# Fitting a nanobody to a NUDIX hydrolase

How do you grip a surface where greasy side chains, polar groups and backbone all sit close together? That is the problem posed by this patch of strands and loops on a NUDIX hydrolase from Bacillota. Covering nonpolar atoms generally pays, but polar atoms stripped of their water need new partners.

The target sequence, which may be one domain of the protein: MTQINFSVKGLIVRNHEFLALHKVSSRCEYFDLPGGKMKQNESAEETLRREILEETSLLVRPIRLLHQWDFINDDYLIMGVIYLCEIIEGEIKLSNEHDYYEWLPLNEDSIPLLTPSLAQSISHLNFEKI

The starting binder, a 122-residue nanobody: AVQLQASGGGFVQPGGSLRLSCAASGFTISDYLMGWFRQAPGKEREFVSAILPQLDLTYYADSVKGRFTISRDNSKNTVYLQMNSLRAEDTATYYCAAVDVSGSDDGNKEYWGQGTQVTVSS

Co-folded model of the target and the binder:
């Protein structure tokens, strides 16, 4: 049976860079964006504020939807959305789910550093208009 | 009881159109990923289209992009699949599904309808 997943991700932008996280469970060096799954009766924006605070200790303001993406094959239906976010306050302190982070340049040079599905999604963004 | 009732299938010639409906009872469709899947004889069930919980964002399999449109009417608790420019390879039983994609402890529930037959032949 096909695995079906959906997640909400935040592109947290600062000084022409974005925040990228590495999960402790990942054997690859690929980065992912902060975010997670929506709870029932929760908006995408509420999900982002909650998940990002839990994962990074940052309080953010979700701004707008940037992109929807998918990864579909015989075994998976993985869907997601990416929102632009800005930091309201806080200093990064990772939860135990992530072991390190980077501020990556907000340009095409960062795409190869991201997980394959996210890299495909991010490649469609117009970085100059963010 | 939770139920999904798919309807609107039938026989149609190539190039024709059909509109499928999936009426839900026992739950609120906007809390779930609502999707259409299909299964032709002798093949595995495959993804056709989905509409996200709480959002009007939609997803389509490559084979149907540009020809099929999923939509949702929350006031009728019903999801639709408008199928245009139908082809012989679209012949299948079409199933409506509601999938809980949340991370809650009660998550990952799936509800499936019985399906409706679509046959495209000259």

Every structure and binding outcome here is computed, and none is measured. Numbering runs sequentially along each chain, without an antibody scheme. Each variant is made from the running best and compared with it.

1. Problem: Binder E110, in the CDR3 loop, has no consistent contact with the target. For binding, should we keep or toss E110H? Solution: Toss; predicted binding worsens. The variant cannot be placed reliably on the target, so contacts offer no explanation.

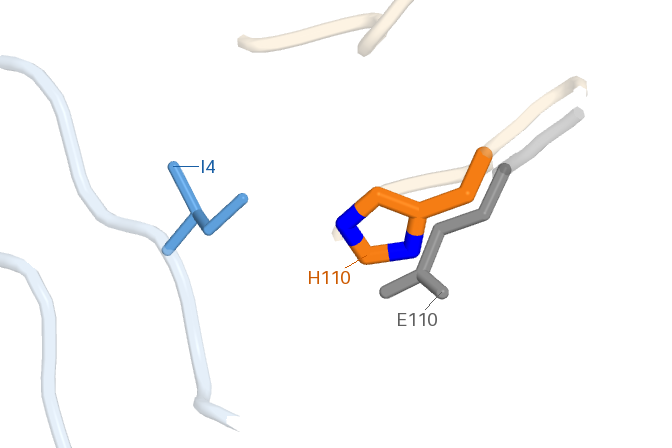
E110H beside target I4, with the old side chain gray, the new one orange and the target blue. Each close-up shows one of several predicted models, with close polar atoms joined by dashes; the text goes by what most predictions agree on, which may be fewer bonds.

2. Problem: Binder Y59, in CDR2, lies against target D70 and M79 and hydrogen-bonds to the backbone of W69 and G80. How does Y59W alter the interaction? Solution: The predicted interaction is enhanced, and Y59W joins the running best. Tryptophan gives up the bond to target G80, retains the other contacts, and reaches F6 and Q68. Its broader ring probably covers more of the strands while still donating a hydrogen bond.

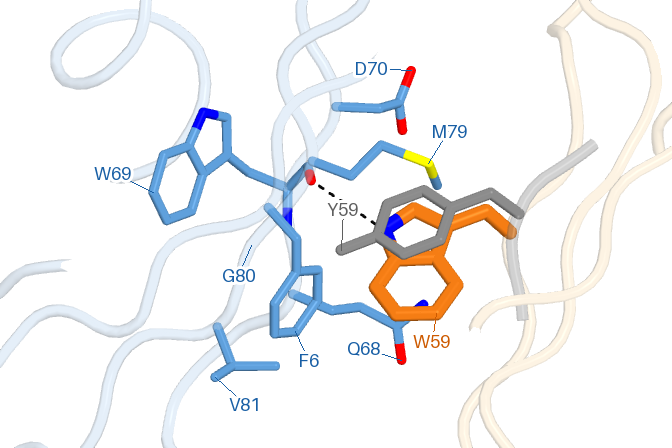
Y59W with target F6, Q68, W69, D70, M79 and G80.

3. Problem: Binder L55, in CDR2, rests against target A44 and V81. Would L55N be preferred over the running best? Solution: No, the running best is predicted to bind better. Asparagine only grazes target Y83. A polar amide is likely a poor substitute for leucine beside these nonpolar side chains.

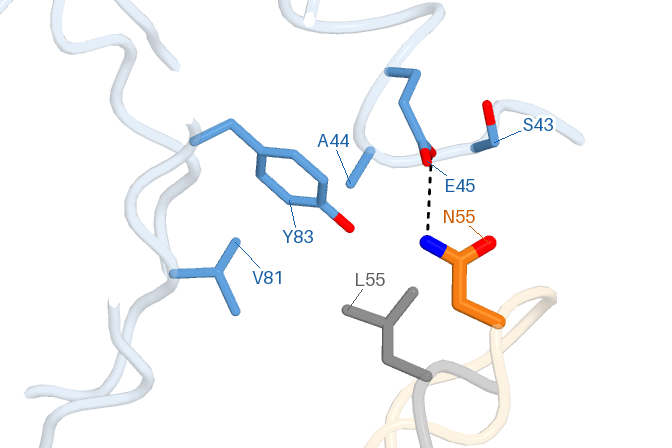
L55N with target A44, V81 and Y83.

4. Problem: Binder G103, in CDR3, shares a backbone-to-backbone hydrogen bond with target M38. Would G103F hurt the binder's grip? Solution: Yes, it is expected to weaken binding. The bond survives and the ring meets target K37, but binder V101 loses touch with target M38. The loop may need glycine's flexibility to settle well.

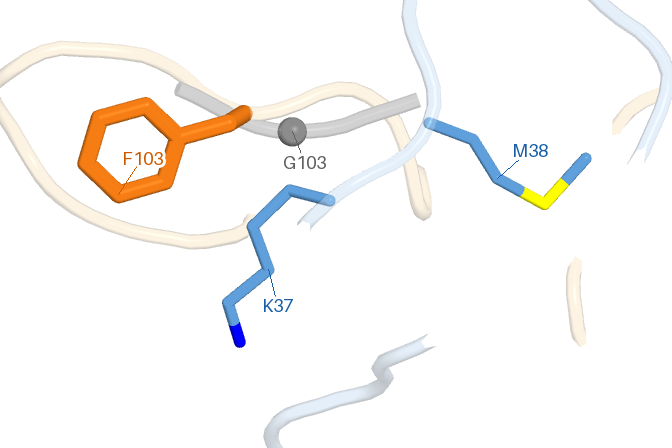
G103F with target K37 and M38.

5. Problem: In the running best, binder E110 now hydrogen-bonds to the backbone of target I4. Plainly, does E110D help or harm? Solution: It harms predicted binding. Aspartate scarcely reaches target I4, and binder N108 loses its bond to the backbone of target F6. The charge is unchanged, so the shorter side chain is the likely cause.

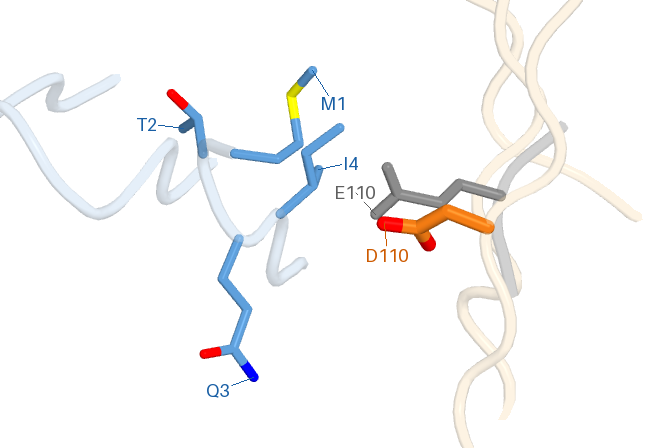
E110D with target M1, T2, Q3 and I4.

6. Problem: Binder E110 still bonds to the backbone of target I4. With W59 now in place, should we keep or toss E110H? Solution: Keep; predicted binding improves, making this the running best. Histidine preserves the backbone bond and lays its ring against target Q3 and I4. The same mutation fared worse in the starting design, so W59 may seat the binder in a way that lets histidine contribute.

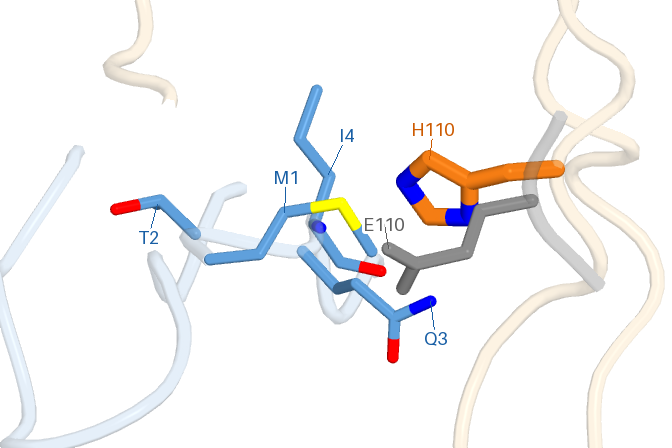
E110H with target M1, T2, Q3 and I4.

7. Problem: Binder S102, in CDR3, touches target K39 and Q40. What does S102Q do to the interaction? Solution: It leaves the modelled interaction about the same, and the running best keeps serine. Glutamine contacts only target K39, and its extra length seems to add little beside this polar loop.

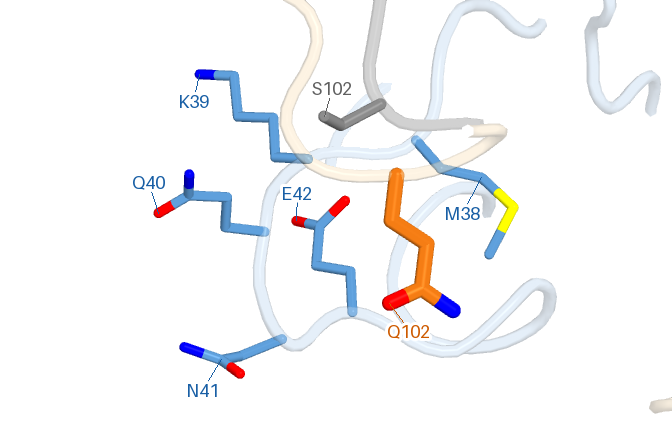
S102Q with the target stretch from M38 to E42.

8. Problem: Binder A50, in CDR2, sits against target M79. Is A50W preferable to the running best for engaging the target? Solution: No, the running best is predicted to bind far better. Tryptophan still meets target M79, but the binder shifts. Its L33 and F37 leave target I4, and its E44 approaches target D74, another negative charge. There is probably too little room for so large a ring.

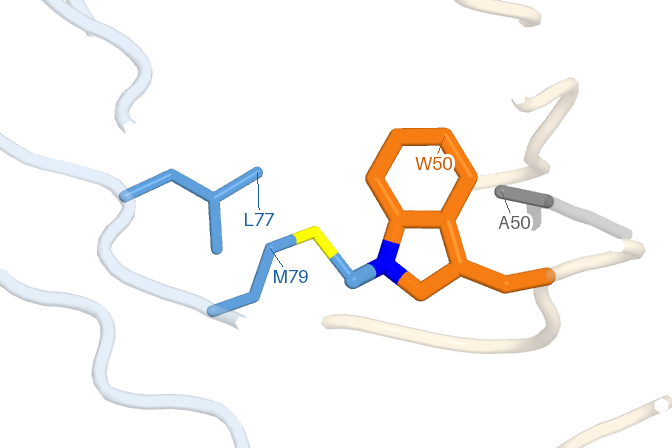
A50W with target L77 and M79.

9. Problem: Binder W59 covers target F6, Q68, D70 and M79 and bonds to the backbone of W69. Would W59M loosen the binder's grip? Solution: Yes, computed binding weakens. The binder shifts, and methionine touches target Q68, M79 and V81, giving up F6, D70 and the hydrogen bond. Greasiness alone seems insufficient here, since both tyrosine and tryptophan offer a flat ring and a hydrogen-bond donor.

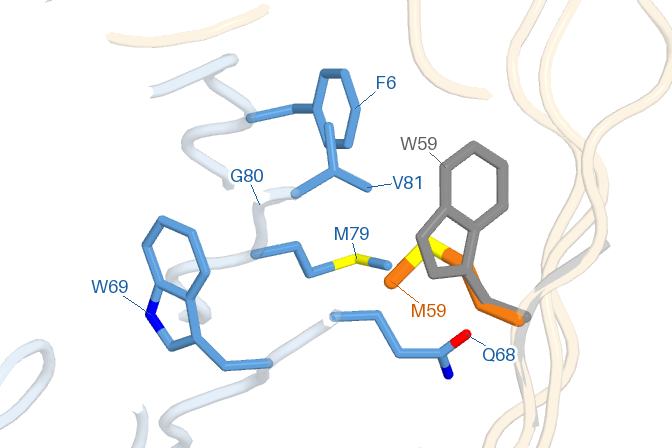
W59M with target F6, Q68, W69, M79 and V81, the old binder laid onto the new pose.

10. Problem: Binder L33, in CDR1, leans on target I4. Simply put, does L33F help or harm? Solution: It greatly harms predicted binding. Phenylalanine leaves target I4 for F6 and M79. Binder W59 already uses both, so crowding is possible, though the contacts alone do not explain so large a drop.

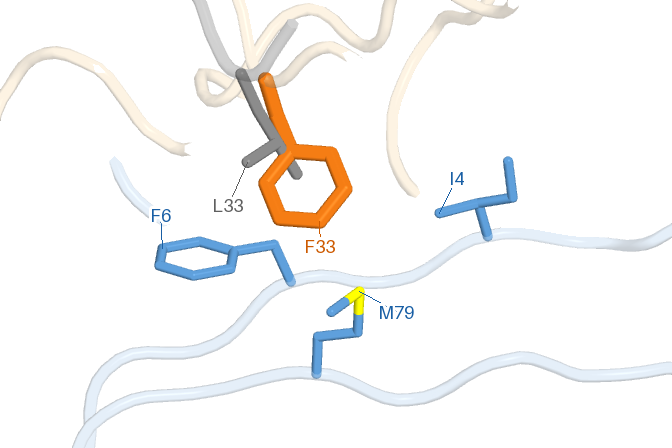
L33F with target I4, F6 and M79.

11. Problem: Binder L52, in CDR2, nestles against target F6. Is L52R one to keep or toss? Solution: Toss; predicted binding is far worse. No dependable placement emerges, leaving no new contacts to inspect. A long, charged side chain plausibly fits badly where leucine covers a nonpolar ring.

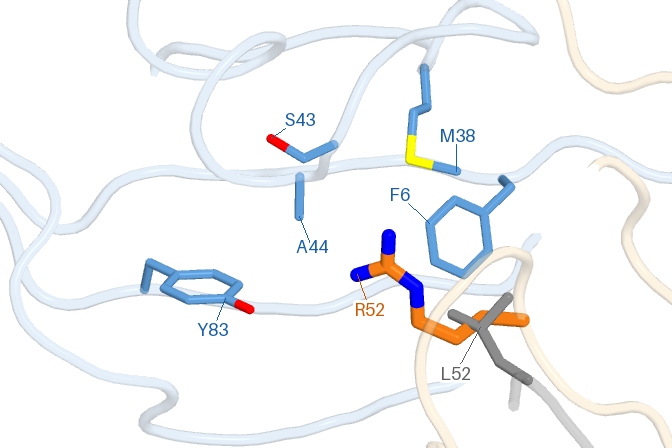
L52R with target F6, M38 and Y83.

12. Problem: Binder L57, in CDR2, contacts target L65 and Q68. How does L57E change the interaction? Solution: The predicted interaction is sharply diminished. The binder adopts a different pose, with glutamate against target S43 and A44 and bonded to the backbone of A44. The cost of burying a charge may make the original arrangement unfavorable.

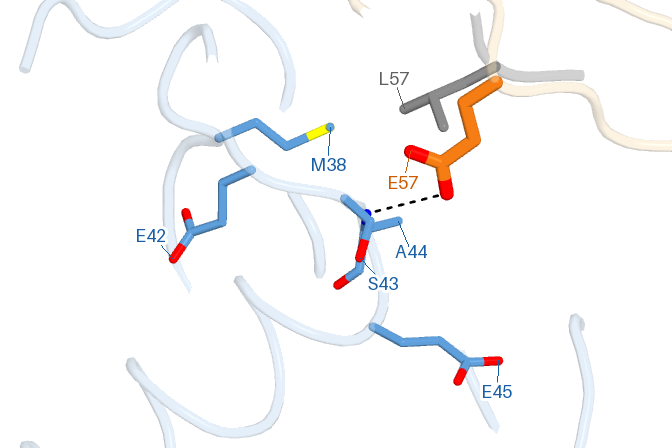
L57E with target S43, A44 and E45, the old binder laid onto the new pose.

13. Problem: Binder L55 now rests on target V81 alone. Would L55T be favored over the running best? Solution: No, the running best has better modelled binding. Threonine finds no lasting contact, and binder G103 and H110 lose their bonds to the target backbone. Together with L55N, this suggests that reaching target V81 takes leucine's length and nonpolar tip.

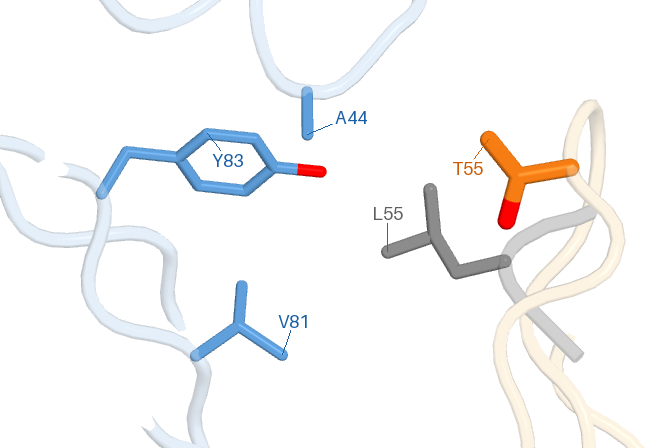
L55T with target A44, V81 and Y83.

14. Problem: Binder L57 still lies against target L65 and Q68. Would L57V hurt the binder's hold? Solution: No, it is predicted to improve it, and this variant becomes the running best. Valine touches only target Q68, while binder framework residues F37, R45 and F47 gain contacts with target L77, T2 and I72, respectively. A smaller side chain that remains nonpolar may let the whole binding face settle better.

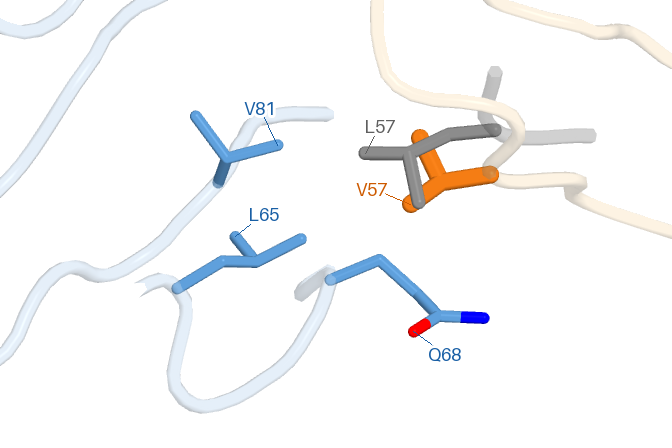
L57V with target L65, Q68 and V81.

15. Problem: Binder G107, in CDR3, just brushes target K37. In plain terms, does G107P help or harm? Solution: It harms computed binding. Proline's backbone hydrogen-bonds to target T2, but binder F37 loses target I4 and L77, and binder W59 loses target Q68. The rigid ring may reshape the loop at the expense of packing elsewhere.

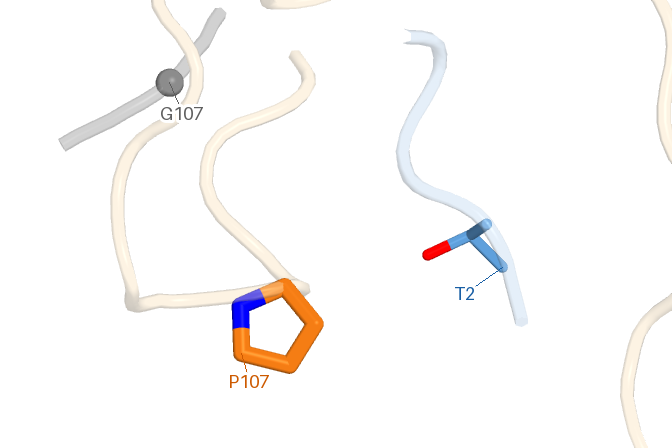
G107P with target T2, the old binder laid onto the new pose.

The best design overall carries Y59W, E110H and L57V. It is predicted to bind far better than the starting nanobody, and its interface is modelled with confidence.

Its sequence: AVQLQASGGGFVQPGGSLRLSCAASGFTISDYLMGWFRQAPGKEREFVSAILPQLDVTWYADSVKGRFTISRDNSKNTVYLQMNSLRAEDTATYYCAAVDVSGSDDGNKHYWGQGTQVTVSS

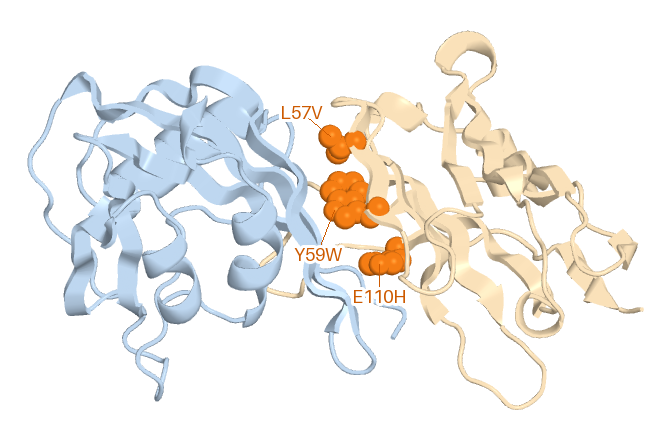
The whole final complex, with the target pale blue, the binder pale orange and the side chains that differ from the start as orange spheres.

What does this target want from a binder? The predictions favor a closely fitted nonpolar face over target I4, F6, L77, M79 and V81. At binder position 59, they prefer a broad aromatic ring that can also bond to the target backbone. Around it they favor leucines at binder positions 33, 52 and 55, a small residue at 50 and a compact nonpolar one at 57, with framework F37 and F47 extending the contact.

In the binder's CDR3, they favor histidine at 110 when W59 is present, and glycines at 103 and 107, while 102 accepts serine or glutamine. The largest predicted penalties come from extra bulk at binder positions 33 and 50 and from the charges tried at 52 and 57. The predictions also argue against small polar residues at 55, methionine at 59 and a shortened acid at 110.